Side-chain substitutions at the interface of a minibinder and a RepB/MobA-like protein

The target is a RepB/MobA-like C-terminal domain-containing protein from Pseudomonadota, possibly a single domain of it, with the sequence: MDVSKADYMIGVDMARKGFSPDQIGRAIEQASPELPTRKAGHEADYVARTVKAVFTHPEVVKYQQEQAKEAQQRSSRRERDSGPSLG

The starting design is a minibinder of 87 residues: QSLSAFELKYYALLFQVMALAERAKGSKKPELKKLRKELEKLAEKLAAIEEEMRKKGGPDPELEAEFERILAAMEEVAERMKAELNQ

Predicted structure:
Amino acid sequence: MDVSKADYMIGVDMARKGFSPDQIGRAIEQASPELPTRKAGHEADYVARTVKAVFTHPEVVKYQQEQAKEAQQRSSRRERDSGPSLG
Amino acid sequence: QSLSAFELKYYALLFQVMALAERAKGSKKPELKKLRKELEKLAEKLAAIEEEMRKKGGPDPELEAEFERILAAMEEVAERMKAELNQ
Repeated sequence: MDVSKADYMIGVDMARKGFSPDQIGRAIEQASPELPTRKAGHEADYVARTVKAVFTHPEVVKYQQEQAKEAQQRSSRRERDSGPSLG
Repeated sequence: QSLSAFELKYYALLFQVMALAERAKGSKKPELKKLRKELEKLAEKLAAIEEEMRKKGGPDPELEAEFERILAAMEEVAERMKAELNQ
């Protein structure tokens, strides 16, 4: 298994725990001086592609959808409790 | 995101370690094999501590101190791996 697969798997684990694309990308980028020579000079493109792949992973997409639903439900409850639109 | 700064440090080090491990796969040096195994043991310890901190849900100075100690050990092993790879 090459480093690209390892970074992807670690990124998926981070994303499922709620880390943002920016946090994951910065963490991979901080490791970039140690990347294999064939990735030298292409670190930003590699990081961007890896983060994109992480956030297309089905389990990550499912997690993001669940978080969005919970946030929407909380907003809906607050909106009902503080509805000044009687005019 | 519900995770502490300690978990972000942990993942950042994992990316670095995986990049170094990938570089090491091209080497037959026994020292690099020992260092890779040591990193695996340290990573297992950190994962266990991370899970314990998450279960408690609050600050635990003793677990945080242990986490930092093991992170420092992993950083030292990573530096030794880098030195061996650059010889």

The site on the target is mostly helical. Ile10, Met14, Ala27 and Ile28 form a nonpolar surface together with the loop residue Phe19, and the charged residues Asp7, Asp13, Lys17 and Glu34 lie around it. The binder covers this surface with its first helix, using Leu3, Leu8, Tyr11 and Phe15 among others. Binder Glu50, on the second helix, forms a salt bridge with target Lys17, while binder Arg23 and Lys82 both pair with target Glu34.

All structures and changes in binding described here are computed, not measured. Each step alters the best design so far, called the parent, and is compared with it.

1. Changing phenylalanine 15 to serine, in the binder's first helix, is predicted to weaken binding greatly. In the parent, the ring lies against target Asp7, Ile10, Met14, Ala27 and Ile28, whereas the variant cannot be placed on the target with confidence. A small hydroxyl side chain probably leaves this largely nonpolar surface uncovered. Phe15 stays.

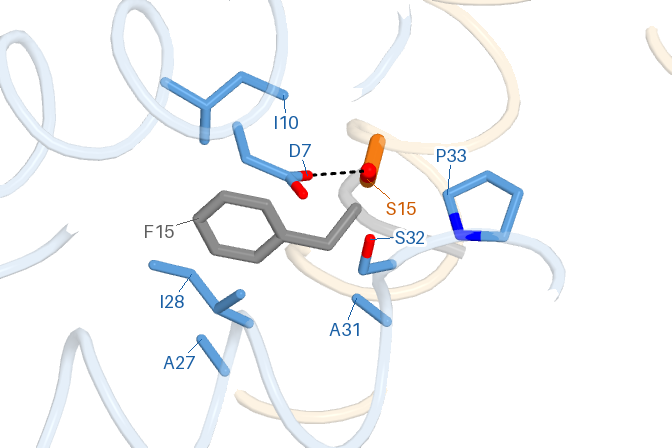
Phenylalanine 15 to serine, with the old side chain in gray, the new one in orange, and target residues including Ile10, Ala27 and Ile28 in blue. In every panel, a dashed line is a polar contact in that particular model; the discussion ignores those that don't recur across predictions.

2. With leucine 3 to lysine and tyrosine 11 to tryptophan together, the design is predicted to bind far worse. Both original residues touch target Lys17 and Phe19, and Tyr11 also meets target Ile10 and Met14 and hydrogen-bonds to Asp13 and Lys17. No reliable arrangement emerges for the variant. A positive charge near target Lys17 could be responsible, as could a bulkier ring without the hydroxyl, but the two cannot be separated. Neither is kept.

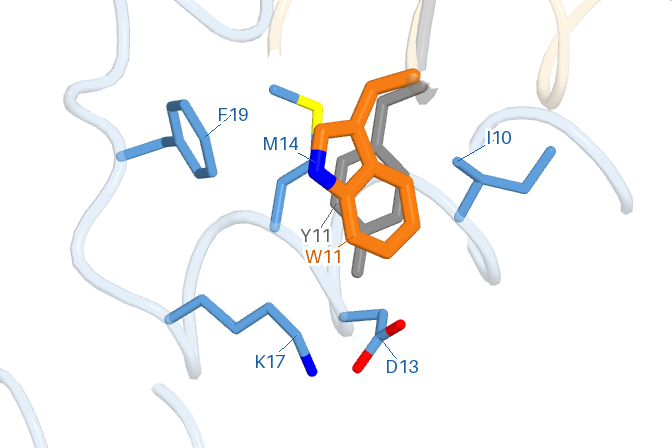
Tyrosine 11 to tryptophan, with target Ile10, Asp13, Met14, Lys17 and Phe19.

3. The substitution of leucine 8 to phenylalanine is predicted to strengthen binding. Leucine reaches only target Phe19, while the ring also reaches Gln23 and Ala27, suggesting that a broad aromatic face covers this patch more fully. Further along the first helix, binder Ala19 gains contact with target Leu35, and binder Glu22 with target Pro36. This variant becomes the parent.

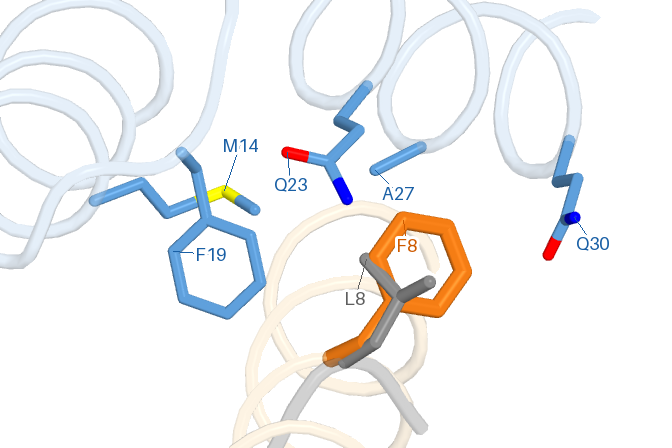
Leucine 8 to phenylalanine, near target Phe19, Gln23 and Ala27.

4. Lysine 9 to arginine, combined with methionine 18 to asparagine, gives a design predicted to bind better. Position 9 has no lasting contact with the target in either form. At position 18, packing against target Ala6 gives way to hydrogen bonds with target Asp7 and the backbone of Val3. Binder Phe8 also gains target Arg26 and binder Ala12 gains target Ala27, while binder Glu22 loses target Pro36. The amide's hydrogen bonds are a plausible source of the gain, although neither substitution is tested alone. Both are carried forward.

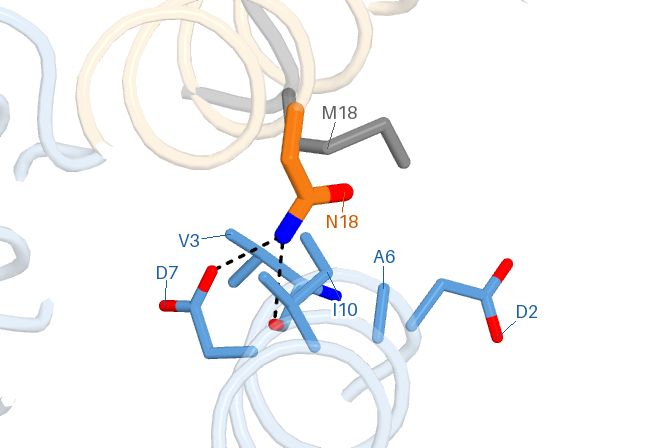
Methionine 18 to asparagine, near target Val3, Ala6 and Asp7.

5. Binding is predicted to weaken sharply when phenylalanine 8 to serine accompanies glutamate 50 to aspartate. The parent's ring spans target Phe19, Gln23, Arg26 and Ala27, and its glutamate pairs with target Lys17. The variant has no dependable placement. Serine removes the aromatic surface and aspartate shortens the reach of the charge, so either may contribute. The parent is retained.

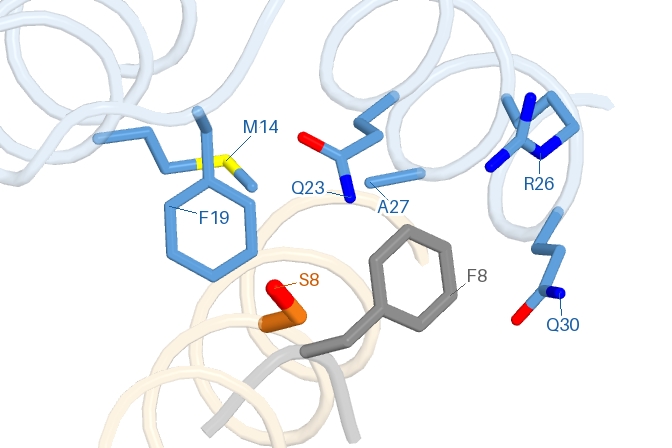
Phenylalanine 8 to serine, overlaid on the parent's pose, with target Phe19, Gln23, Arg26 and Ala27.

6. A change of tyrosine 11 to histidine is predicted to strengthen binding. The smaller ring keeps the packing against target Ile10, Asp13, Met14 and Lys17 and the hydrogen bond to Asp13, but gives up target Phe19 and the hydrogen bond to Lys17. Meanwhile, binder Glu7 forms a salt bridge with target Lys17, and binder Phe8 reaches target Met14. Histidine may leave its neighbours more room while preserving the central contacts. His11 enters the parent.

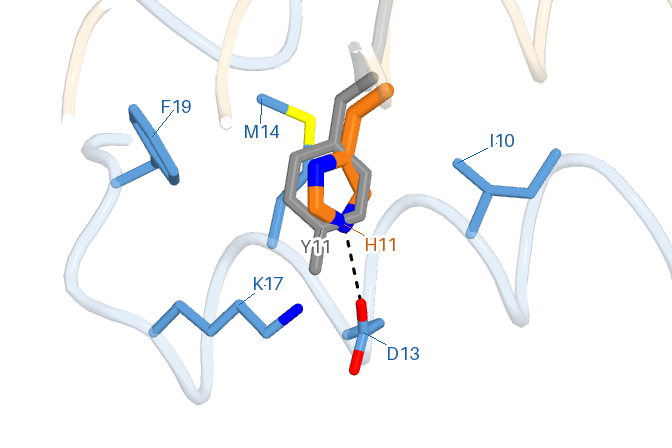
Tyrosine 11 to histidine, among target Ile10, Asp13, Met14, Lys17 and Phe19.

7. The variant carrying phenylalanine 15 to valine and lysine 82 to tyrosine is predicted to bind much worse. Its position on the target is too uncertain to assign contacts. Valine is nonpolar but probably too short to replace a ring that stretches from target Ile10 to Ile28. On the binder's third helix, tyrosine lacks the charge with which Lys82 pairs with target Glu34. The loss cannot be assigned to either alone, and both are discarded.

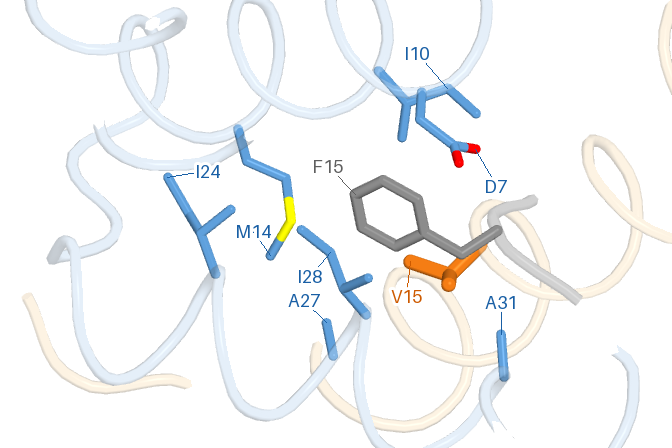
Phenylalanine 15 to valine, overlaid on the parent's pose, with target Ile10, Met14, Ala27 and Ile28.

8. In the second helix, lysine 45 to glutamate is predicted to weaken binding. Neither side chain makes a stable contact with the target, and the only interface change is added packing of binder Glu7 against target Lys17. The contacts do not explain the result, though reversing a charge could affect the binder's own helices or its longer-range electrostatics. Lys45 remains.

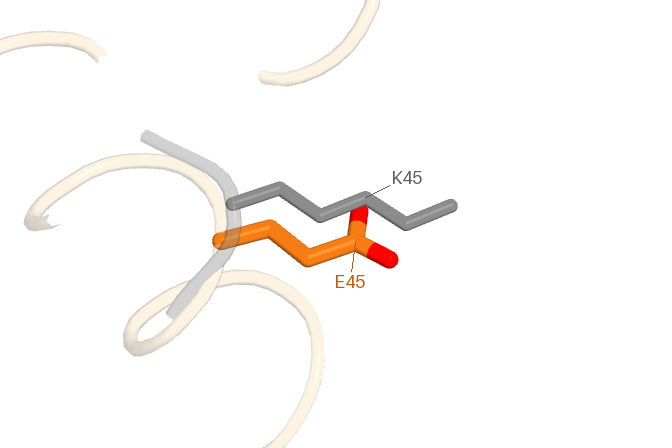
Lysine 45 to glutamate, with no target residue near enough to draw.

9. Changing tyrosine 10 to phenylalanine leaves predicted binding about the same. This first-helix position does not engage the target with or without its hydroxyl. Elsewhere, target Lys17 loses its salt bridge with binder Glu7 and gains packing from binder Arg54, and binder Glu50 comes near the like charge of target Asp13. These shifts appear to have little net effect, and the parent stands.

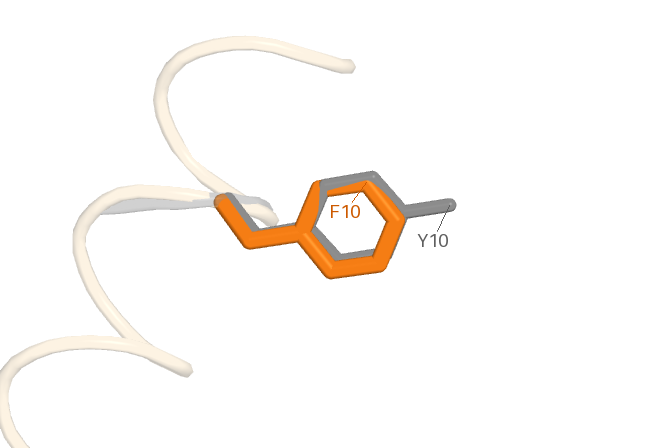
Tyrosine 10 to phenylalanine, with no target residue in drawing range.

10. With phenylalanine 6 to leucine, the design is predicted to bind better. Neither residue, early in the first helix, holds a contact with the target. The one addition is packing between binder Asn18 and target Val3, several turns away, so the contacts offer no direct explanation. An indirect effect on how the helix sits is possible. Leu6 is carried forward.

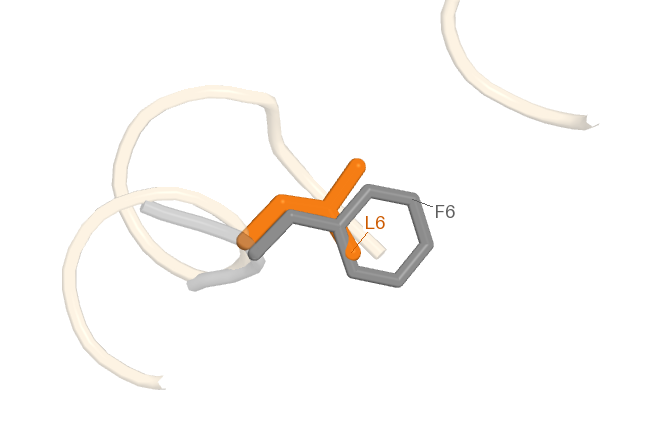
Phenylalanine 6 to leucine, with no target residue close enough to show.

11. Phenylalanine 8 to asparagine is predicted to weaken binding severely. The parent's ring now touches target Met14, Phe19, Gln23, Arg26 and Ala27, and without it no well-defined complex is predicted. A short polar amide presumably can neither span this patch nor replace the nonpolar packing against target Met14 and Phe19. The parent keeps Phe8.

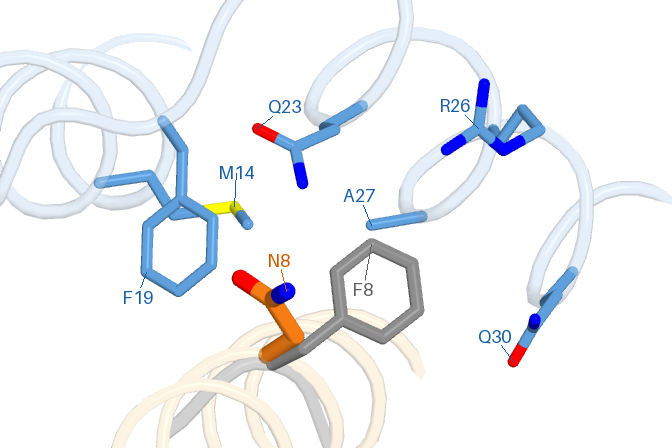
Phenylalanine 8 to asparagine, overlaid on the parent's pose, with target Met14, Phe19, Gln23, Arg26 and Ala27.

12. At the same position, phenylalanine 8 to arginine yields a design predicted to bind worse. Of the ring's partners, arginine retains only target Phe19, and binder Ala12 also loses target Ala27. Its long stem and flat charged end may stand in for part of the ring, but length alone does not seem to be enough. The substitution is dropped.

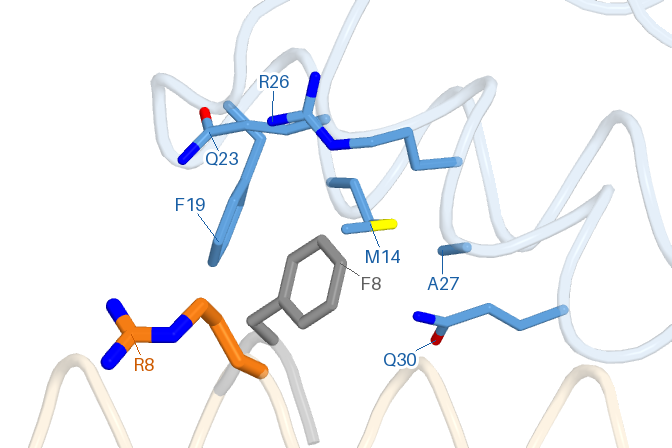
Phenylalanine 8 to arginine, beside target Met14, Phe19, Gln23, Arg26 and Ala27.

13. The substitution of glutamine 16 to arginine, in the first helix, makes essentially no difference to predicted binding. Glutamine only grazes target Ala31 and Glu34, whereas arginine rests against both and forms a salt bridge with Glu34. Binder Arg54 also gains contact with target Lys17. However, the salt bridges from binder Glu7 to target Lys17 and from binder Glu22 to target Arg38 disappear, as does the packing of binder Asn18 against target Val3. Gains and losses may cancel, and the parent is unchanged.

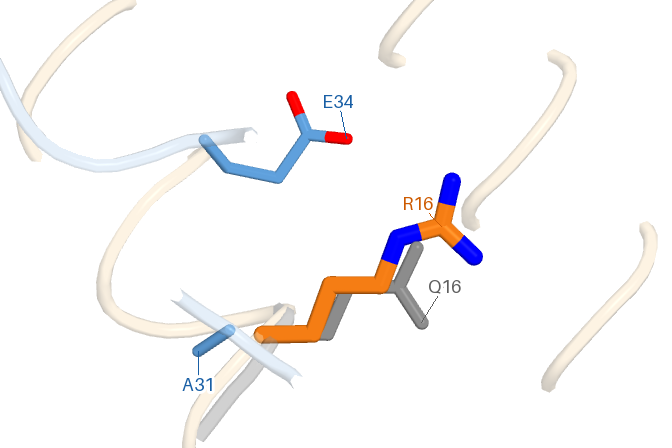
Glutamine 16 to arginine, with target Ala31 and Glu34.

14. Reverting histidine 11 to tyrosine gives a design predicted to bind about as well as the parent. Tyrosine recovers target Phe19 and the hydrogen bond to target Lys17, which binder Arg54 now touches too. The salt bridges of binder Glu7 and Glu22 are lost, along with the contact between binder Phe15 and target Met14. Histidine's advantage in step 6 does not reappear with Leu6 present, so it may be modest or depend on context. His11 is retained.

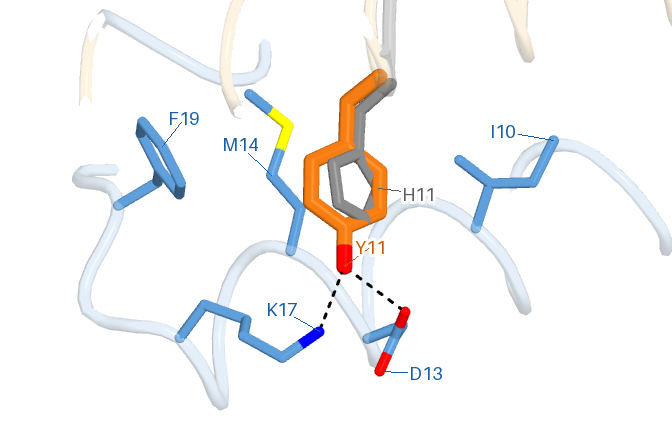
Histidine 11 to tyrosine, among target Ile10, Asp13, Met14, Lys17 and Phe19.

15. A change of phenylalanine 8 to glutamine is predicted to weaken binding greatly. Glutamine touches only target Phe19, and binder Ala12 again parts from target Ala27. This fits the inference that polar side chains cover the patch poorly, although the contacts do not explain why glutamine fares worse than arginine. The variant is set aside.

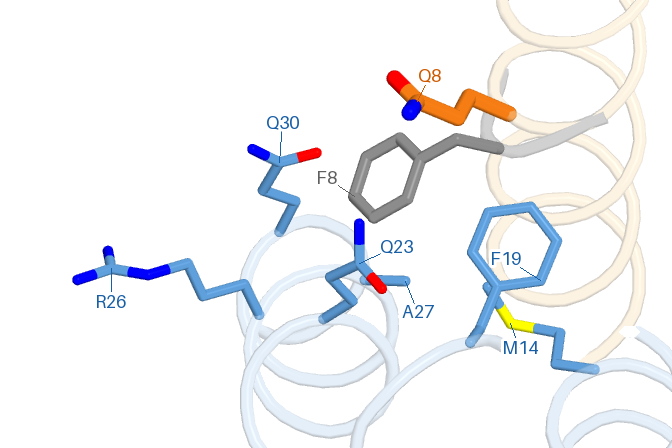
Phenylalanine 8 to glutamine, beside target Met14, Phe19, Gln23, Arg26 and Ala27.

16. With phenylalanine 15 to tyrosine, the design is predicted to bind far worse. The binder adopts a different pose, in which tyrosine lies against target Met9 and Ile10 and hydrogen-bonds to Asp13, leaving target Asp7, Met14, Ala27 and Ile28. The original site probably cannot accommodate the added hydroxyl, for lack of either room or a well-placed polar partner. Phe15 is kept.

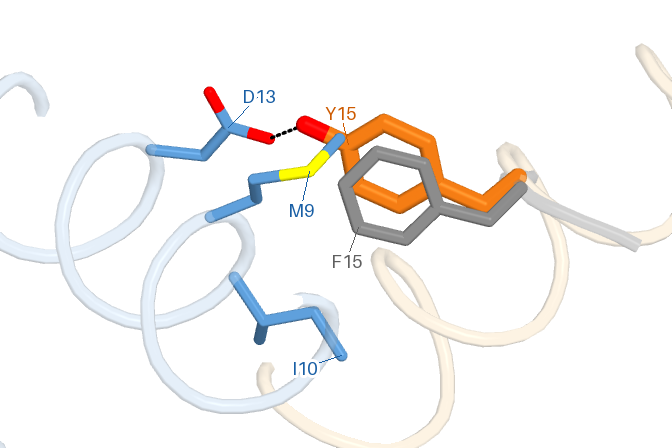
Phenylalanine 15 to tyrosine, with the parent overlaid on the variant's pose, near target Met9, Ile10 and Asp13.

The best design overall is the one from step 10, which is predicted to bind far better than the starting design and has a confidently modelled interface. It carries phenylalanine 6 to leucine, leucine 8 to phenylalanine, lysine 9 to arginine, tyrosine 11 to histidine and methionine 18 to asparagine.

Its sequence is: QSLSALEFRYHALLFQVNALAERAKGSKKPELKKLRKELEKLAEKLAAIEEEMRKKGGPDPELEAEFERILAAMEEVAERMKAELNQ

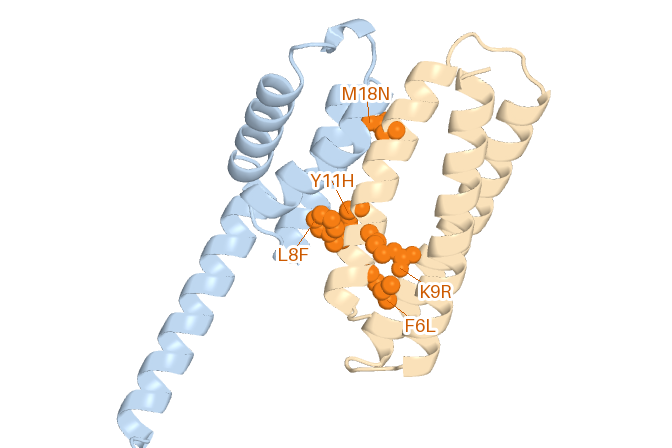
The final complex, with the target in pale blue, the binder in pale orange, and side chains that differ from the starting design as orange spheres.

Against this target, the predictions favor a helix that presents rings at binder positions 8, 11 and 15. Phenylalanine is the best residue tried at position 8, over target Met14, Phe19 and Ala27, and at position 15, against target Ile10, Met14, Ala27 and Ile28. Position 11 accepts histidine or tyrosine, both of which combine packing with a hydrogen bond to target Asp13. Around these rings, the favored design places Asn18 by target Val3 and Asp7, acidic residues by target Lys17 and Arg38, and basic residues by target Glu34, although none of their contributions is isolated.

The predictions disfavor polar or charged side chains at binder position 8, both serine and tyrosine at position 15, and glutamate at position 45. Tryptophan at position 11 and valine at position 15 are suspect, but each appears only alongside another substitution. A further salt bridge to target Glu34 from position 16 brings no predicted gain, so the clearest priority is to keep the target's nonpolar surface covered by the two phenylalanines.